# Side-chain substitutions in an antibody Fv modelled against a DUF7848 protein

The target was a DUF7848 domain-containing protein from Streptomycetaceae, possibly a single domain of it: MSTRAIYRHVVHTIRHAPEGGITYEAFCVTGGCGAESGPHPEQEAAQDWALRHTGRTGHDLFRRVFTDHAEVTRAE

The starting binder was an antibody Fv: VH: EVQLQQSGGELAKPGASVKMSCKSSGYDSTGGLMHWAKQAAGAGLEWIGYILPSTGSTAYNAAFKGKATLAADKSSSTAYMAAAALTSEDSAVYYCARFLGPDEIYWGQGTTLTVSS VL: DVLMTQAPLTLPVSLGDQASISCRSSQALLSENANRYLEWYLQKPGQSPALLIYKVSSRLSGVPDRFSGSGSGTDFTLKISRVEAEDLGVYYCFQRFTKRFTFGGGTKLEIK

The site comprised a helical face bearing E44, A45, D48, W49, R52 and R56, the adjoining loop from A35 to E42, and a flank including P18 to G21, E25 and H69. Binder residues are labelled HC (heavy chain) or LC (light chain), numbered sequentially along each chain, and unlabelled residues belong to the target. Every structure and binding outcome here came from computation, not experiment. Each candidate was compared with the parent sequence, the best design up to that point.

## 1. HC T55S, HC F99G and LC K99R

With HC T55S, HC F99G and LC K99R, the Fv was predicted to bind much like the parent sequence, which was retained. In CDR-L3, LC R99 formed a salt bridge with E42, whereas the lysine had only grazed the target. HC G99 lost a faint contact with H40, and HC S55 stayed marginal at E44. Small gains and losses may have cancelled.

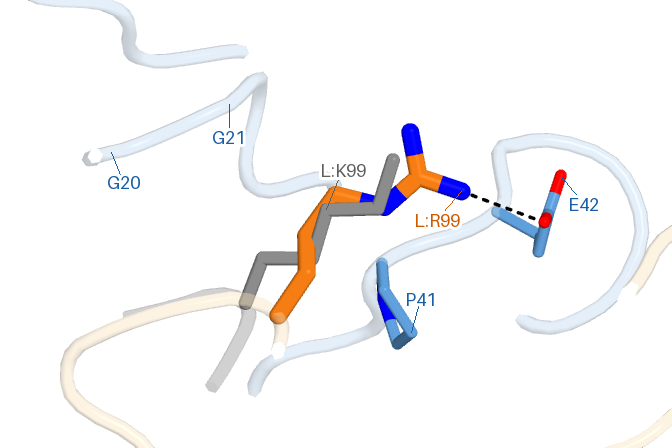
LC K99R beside G20, G21, P41 and E42, with the old side chain gray, the new one orange and target residues blue. Only one of the repeated predictions is pictured each time, with dashes for its possible hydrogen bonds; the description keeps to bonds found in a majority of the models.

## 2. HC L33F

The HC L33F variant's predicted grip was far looser, and it was discarded. The CDR-H1 leucine had packed against P41 and E42, but with phenylalanine no reliable binding mode emerged. The rigid ring was probably too bulky for this space.

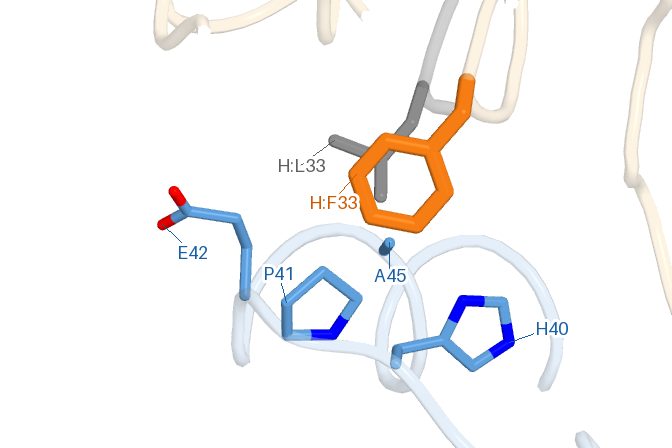
HC L33F near H40, P41, E42 and A45.

## 3. LC N33T

In the presence of LC N33T, modelled binding appeared unaffected, and the parent sequence stood. This CDR-L1 position traded a glancing contact with F27 for similar ones with E25 and T67. Neither small polar side chain engaged the target firmly.

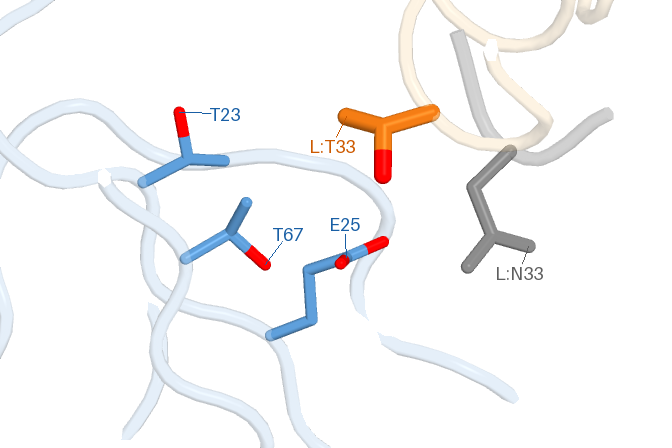
LC N33T near T23, E25 and T67, with the old binder laid onto the new pose.

## 4. HC S54P and HC P102Y

Together, HC S54P and HC P102Y appeared beneficial to predicted binding and were carried forward. In CDR-H3, HC P102 had packed on E36 and S37; the tyrosine lay against E36 and G38, where the absence of a target side chain may suit a flat ring. The CDR-H2 proline gave up the serine's hydrogen bond to E44. Elsewhere, HC Y27 gained packing on R52, and the HC L100 backbone switched its hydrogen bond from R52 to H40. This candidate alone could not apportion the gain.

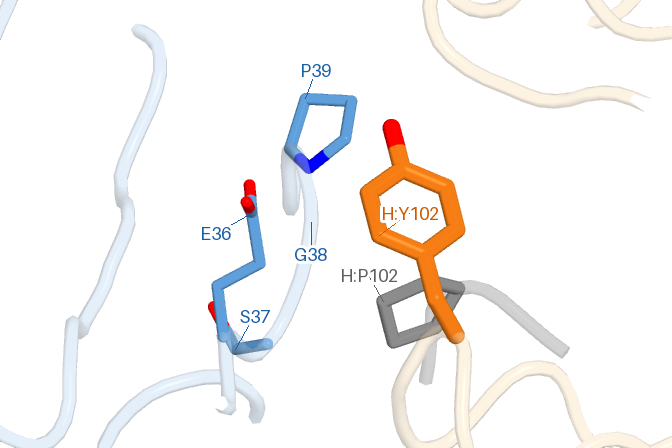
HC P102Y against E36, S37, G38 and P39.

## 5. LC L30T

As for the LC L30T variant, it was predicted to bind about the same and was not kept. The CDR-L1 leucine had packed on E19, G20 and H69, while the shorter threonine merely brushed H69. A new hydrogen bond from LC R96 to the P39 backbone may have compensated.

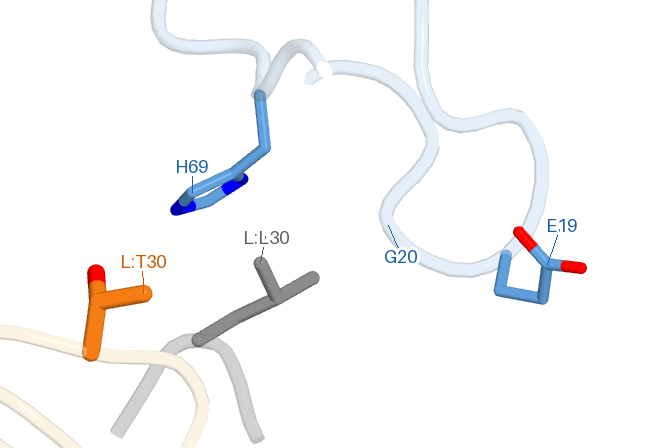
LC L30T near E19, G20 and H69.

## 6. HC Y27F and LC K99T

With HC Y27F and LC K99T, the Fv was predicted to bind more loosely, so both were dropped. Without its hydroxyl, the CDR-H1 ring lost the hydrogen bond to D48 and also left R52. LC T99 kept the lysine's packing on P41 and added G21, but HC D103 lost its bonds to W49 and R56. Weaker contact with the helix was a plausible cause, though neither substitution was isolated.

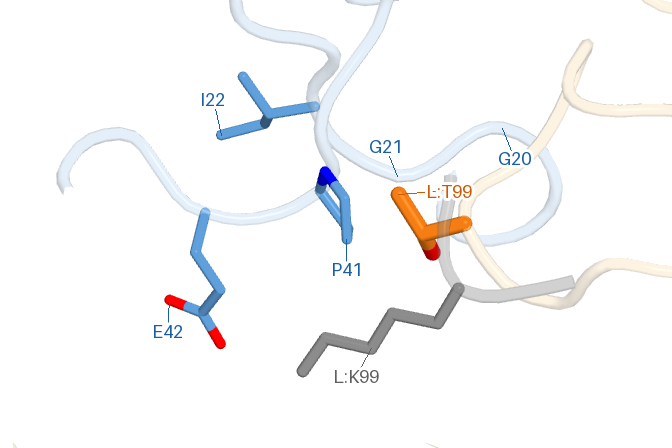
LC K99T near G20, G21, I22, P41 and E42.

## 7. HC L100Q and HC D103V

The computed grip of the HC L100Q and HC D103V variant was looser, and the parent sequence remained. In CDR-H3, HC Q100 lost the backbone hydrogen bond to H40, and valine could reproduce neither the aspartate's hydrogen bond to W49 nor its salt bridge with R56. HC E104 also lost its salt bridge with R52. New CDR-H1 bonds to R52 apparently did not make up the difference.

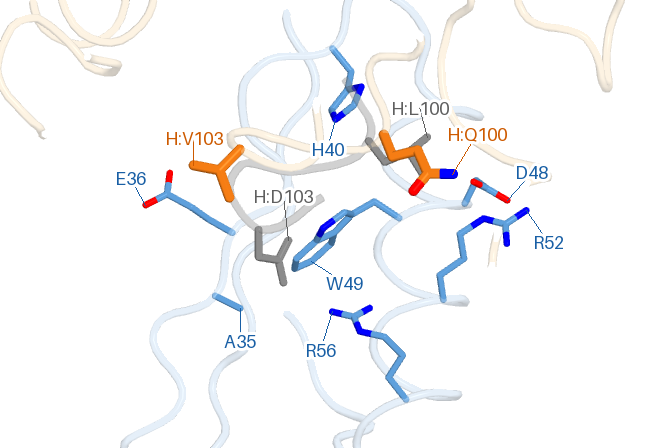
HC L100Q and HC D103V near H40, W49, R52 and R56.

## 8. HC Y27W and HC Y50L

In the presence of HC Y27W and HC Y50L, predicted binding was greatly diminished, and the pair was rejected. HC W27 held neither D48 nor R52. In CDR-H2, HC Y50 had packed on P41 and E42 and hydrogen-bonded to E42, whereas leucine, shorter and without a hydroxyl, made no lasting contact. Losing both tyrosine anchors probably outweighed the new CDR-H3 packing along G38 to H40.

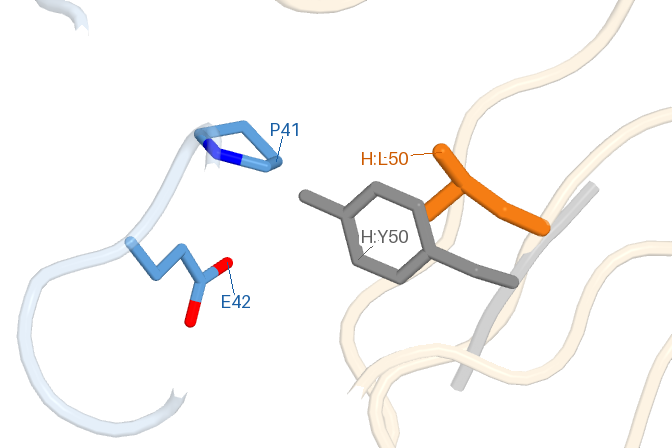
HC Y50L beside P41 and E42.

## 9. HC Y102A

HC Y102A appeared detrimental to modelled binding and was not adopted. Alanine still packed on E36 and made backbone hydrogen bonds with E36 and S37, but the G38 contact disappeared. The pose shifted, loosening CDR-H1 contacts with A45 and D48. The ring therefore seemed to help position the whole Fv.

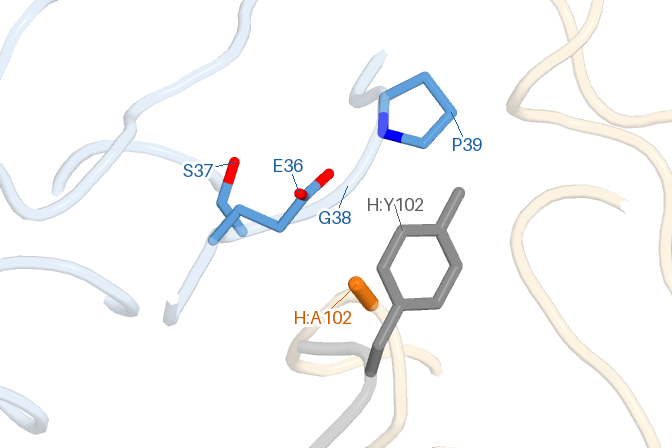
HC Y102A against E36, S37, G38 and P39.

## 10. HC Y27T, HC G32M and LC R100K

The variant carrying HC Y27T, HC G32M and LC R100K was predicted to bind about the same, leaving the parent sequence in place. HC T27 lost D48 and R52, while HC M32 replaced a backbone hydrogen bond to D48 with packing. LC K100 lost the arginine's hydrogen bond to the E19 backbone, and HC D103 released W49 and R56. The contacts did not explain why so much loss was tolerated, but HC Y27 was evidently dispensable in this combination.

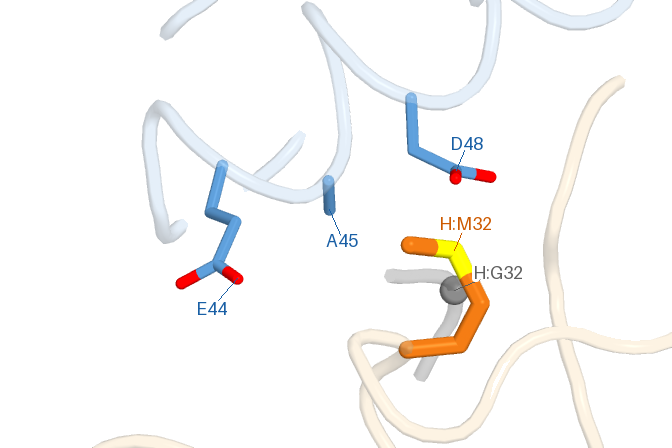
HC G32M near E44, A45 and D48.

## 11. HC Y102G

With HC Y102G, the Fv was predicted to bind far more loosely, and the tyrosine was retained. No dependable pose replaced the one in which the ring had covered E36 and G38. Glycine removes even alanine's packing and adds flexibility, which may explain why it fared worse than alanine.

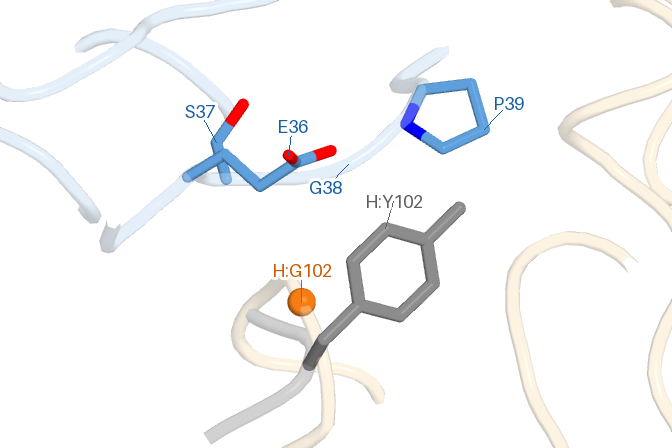
HC Y102G near E36, S37, G38 and P39.

## 12. HC P54S, LC N33I and LC T98N

With HC P54S, LC N33I and LC T98N, the modelled grip was tighter, and this candidate became the parent sequence. Restoring HC S54 recovered the hydrogen bond to E44, and nonpolar LC I33 packed on H69 where asparagine had only grazed T67. In CDR-L3, LC T98 had packed on G21; the asparagine packed on E19 and G20 and hydrogen-bonded to the P18 and E19 backbone, a natural role for an amide. Any of these could have contributed, and the gain came despite HC D103 losing its bonds to W49 and R56.

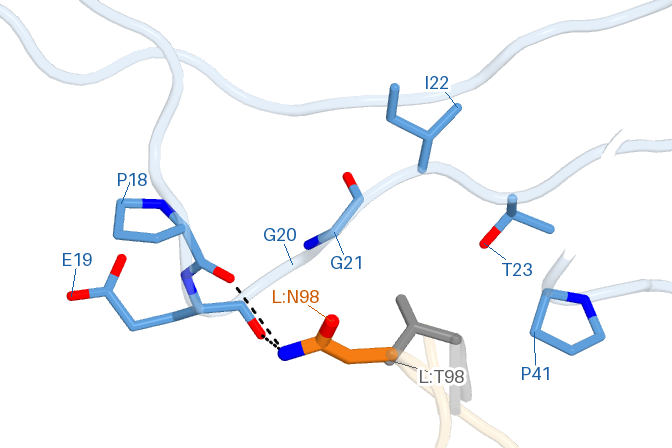
LC T98N beside P18, E19, G20 and G21.

## 13. HC G31F

In the presence of HC G31F, predicted binding appeared unchanged, and glycine was kept. The new CDR-H1 ring packed on D48, L51 and R52, where glycine had scarcely reached D48. HC L100 lost its hold on R52, however, so contacts may have been redistributed more than strengthened.

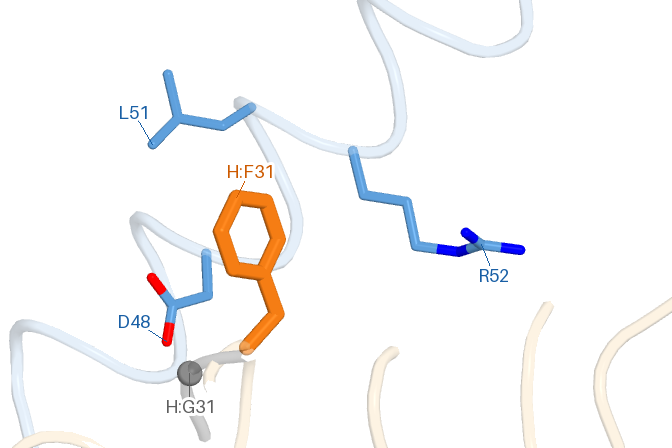
HC G31F against D48, L51 and R52.

## 14. LC Y37F

LC Y37F appeared detrimental to computed binding and was discarded. The CDR-L1 tyrosine had packed on E25 and P39 and hydrogen-bonded to E25. Phenylalanine kept P39 and reached T23 but lost E25. Since only the hydroxyl was removed, its bond to the carboxylate probably mattered, and a new salt bridge from LC R36 to E25 did not compensate.

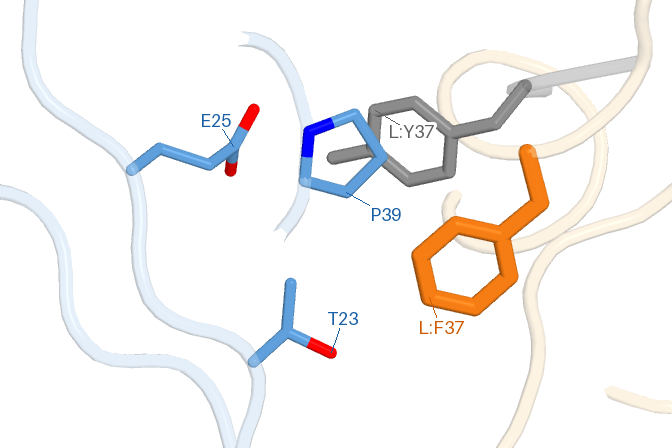
LC Y37F near T23, E25 and P39.

## 15. HC T30Y

The HC T30Y variant was predicted to bind about as well as the parent sequence, which stood. The CDR-H1 threonine had made no persistent contact, and even tyrosine only skimmed D48, suggesting a peripheral position.

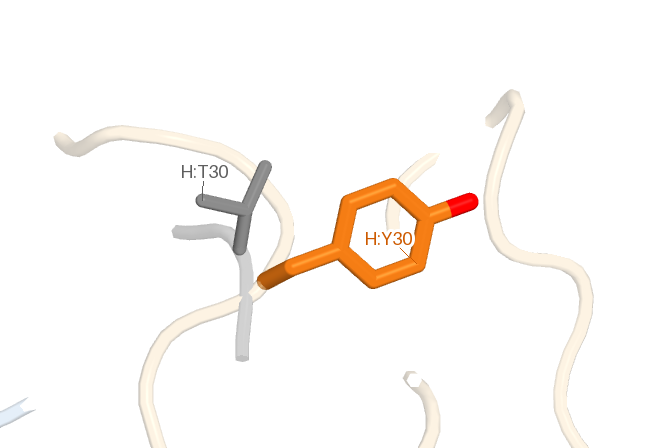
HC T30Y, with no target residue close enough to be drawn.

## 16. LC F97M

With LC F97M, the Fv was expected to bind just like the parent sequence, and the substitution was not kept. The CDR-L3 phenylalanine had packed on G20, while methionine lightly touched E19 and G20. That packing apparently contributed little.

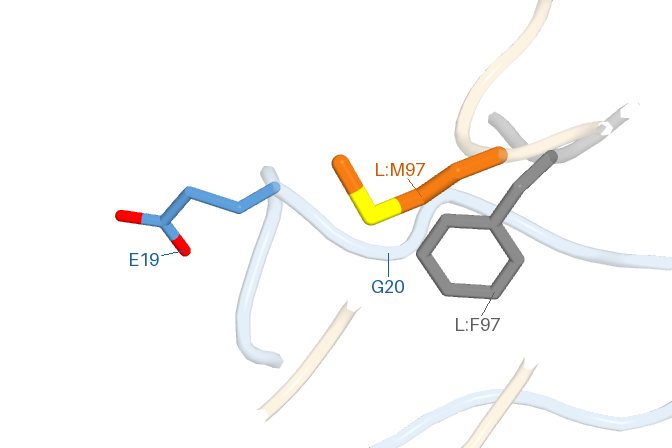
LC F97M near E19 and G20.

## 17. HC L33V, HC G101V and LC Y37L

The predicted grip of the HC L33V, HC G101V and LC Y37L variant was far looser, and all three were rejected. The shorter HC V33 no longer reached P41, and LC L37 kept P39 but lost E25. HC V101 packed on W49, which glycine had only grazed, but the pose shifted and HC L100 left R52. The loss at E25 echoed candidate 14, though each substitution's share was unresolved.

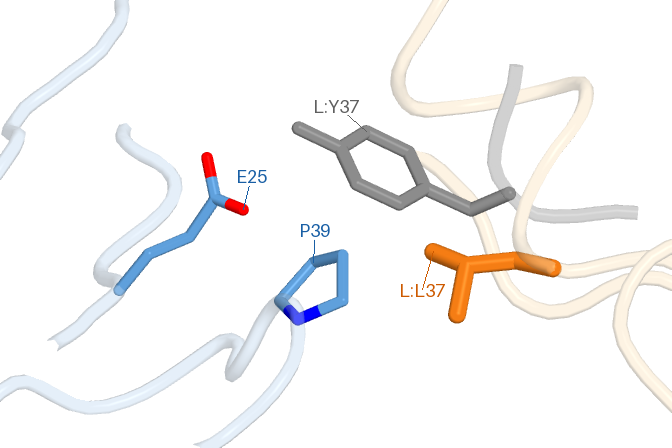
LC Y37L beside E25 and P39.

## 18. HC D28S

In the presence of HC D28S, predicted binding appeared enhanced, and the substitution was carried forward. The CDR-H1 aspartate had packed on R52, whereas serine made no stable contact. Its neighbours HC Y27 and HC S29 gained hydrogen bonds to D48, and the HC L100 backbone moved from R52 to H40. The benefit thus seemed indirect: removing a negative charge may have let the loop settle against acidic D48.

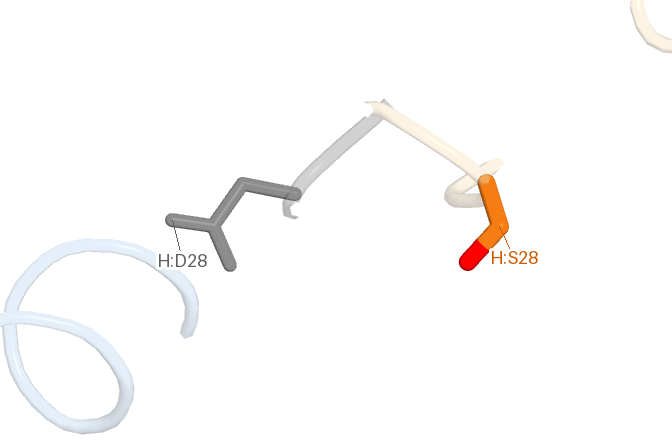
HC D28S, with the old binder laid onto the new pose and no target residue close enough to be drawn.

## The resulting design and the target's preferences

Candidate 18 was the best design overall: VH: EVQLQQSGGELAKPGASVKMSCKSSGYSSTGGLMHWAKQAAGAGLEWIGYILPSTGSTAYNAAFKGKATLAADKSSSTAYMAAAALTSEDSAVYYCARFLGYDEIYWGQGTTLTVSS VL: DVLMTQAPLTLPVSLGDQASISCRSSQALLSEIANRYLEWYLQKPGQSPALLIYKVSSRLSGVPDRFSGSGSGTDFTLKISRVEAEDLGVYYCFQRFNKRFTFGGGTKLEIK

It differed from the start by HC D28S, HC P102Y, LC N33I and LC T98N. It was predicted to bind far better, although confidence in the modelled interface was only moderate.

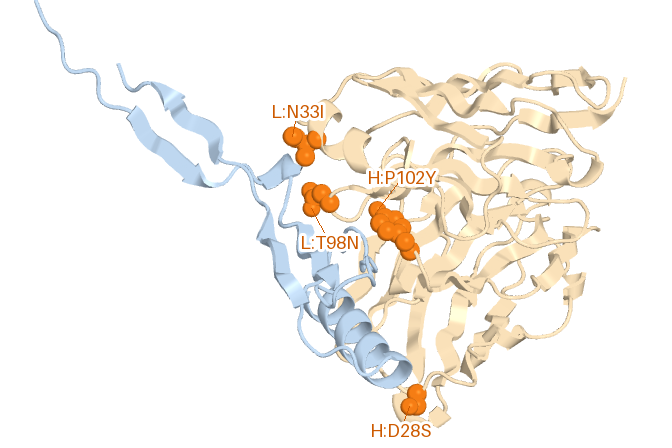
The final complex, with the target pale blue, the binder pale orange and side chains that differ from the start as orange spheres.

The predictions favored a binder built around the E36 to E42 loop. Single substitutions supported tyrosine at HC 102 over E36 and G38, leucine at HC 33 against P41, and tyrosine at LC 37, resting on P39 with its hydroxyl bonded to E25. Combined substitutions gave less certain support to tyrosine at HC 50 for E42, serine at HC 54 for E44, an amide at LC 98 for the E19 backbone and a nonpolar side chain at LC 33 for H69.

On the helix, the best model offered neutral hydrogen-bond donors from CDR-H1 to D48, and the acidic HC D103 and HC E104 to the arginines R52 and R56, although these contacts varied between candidates. Serine was favored over aspartate at HC 28, while added bulk at HC 30 or HC 31 brought no predicted gain. The predictions argued most clearly against shrinking HC Y102, enlarging HC L33 to phenylalanine or removing the hydroxyl of LC Y37.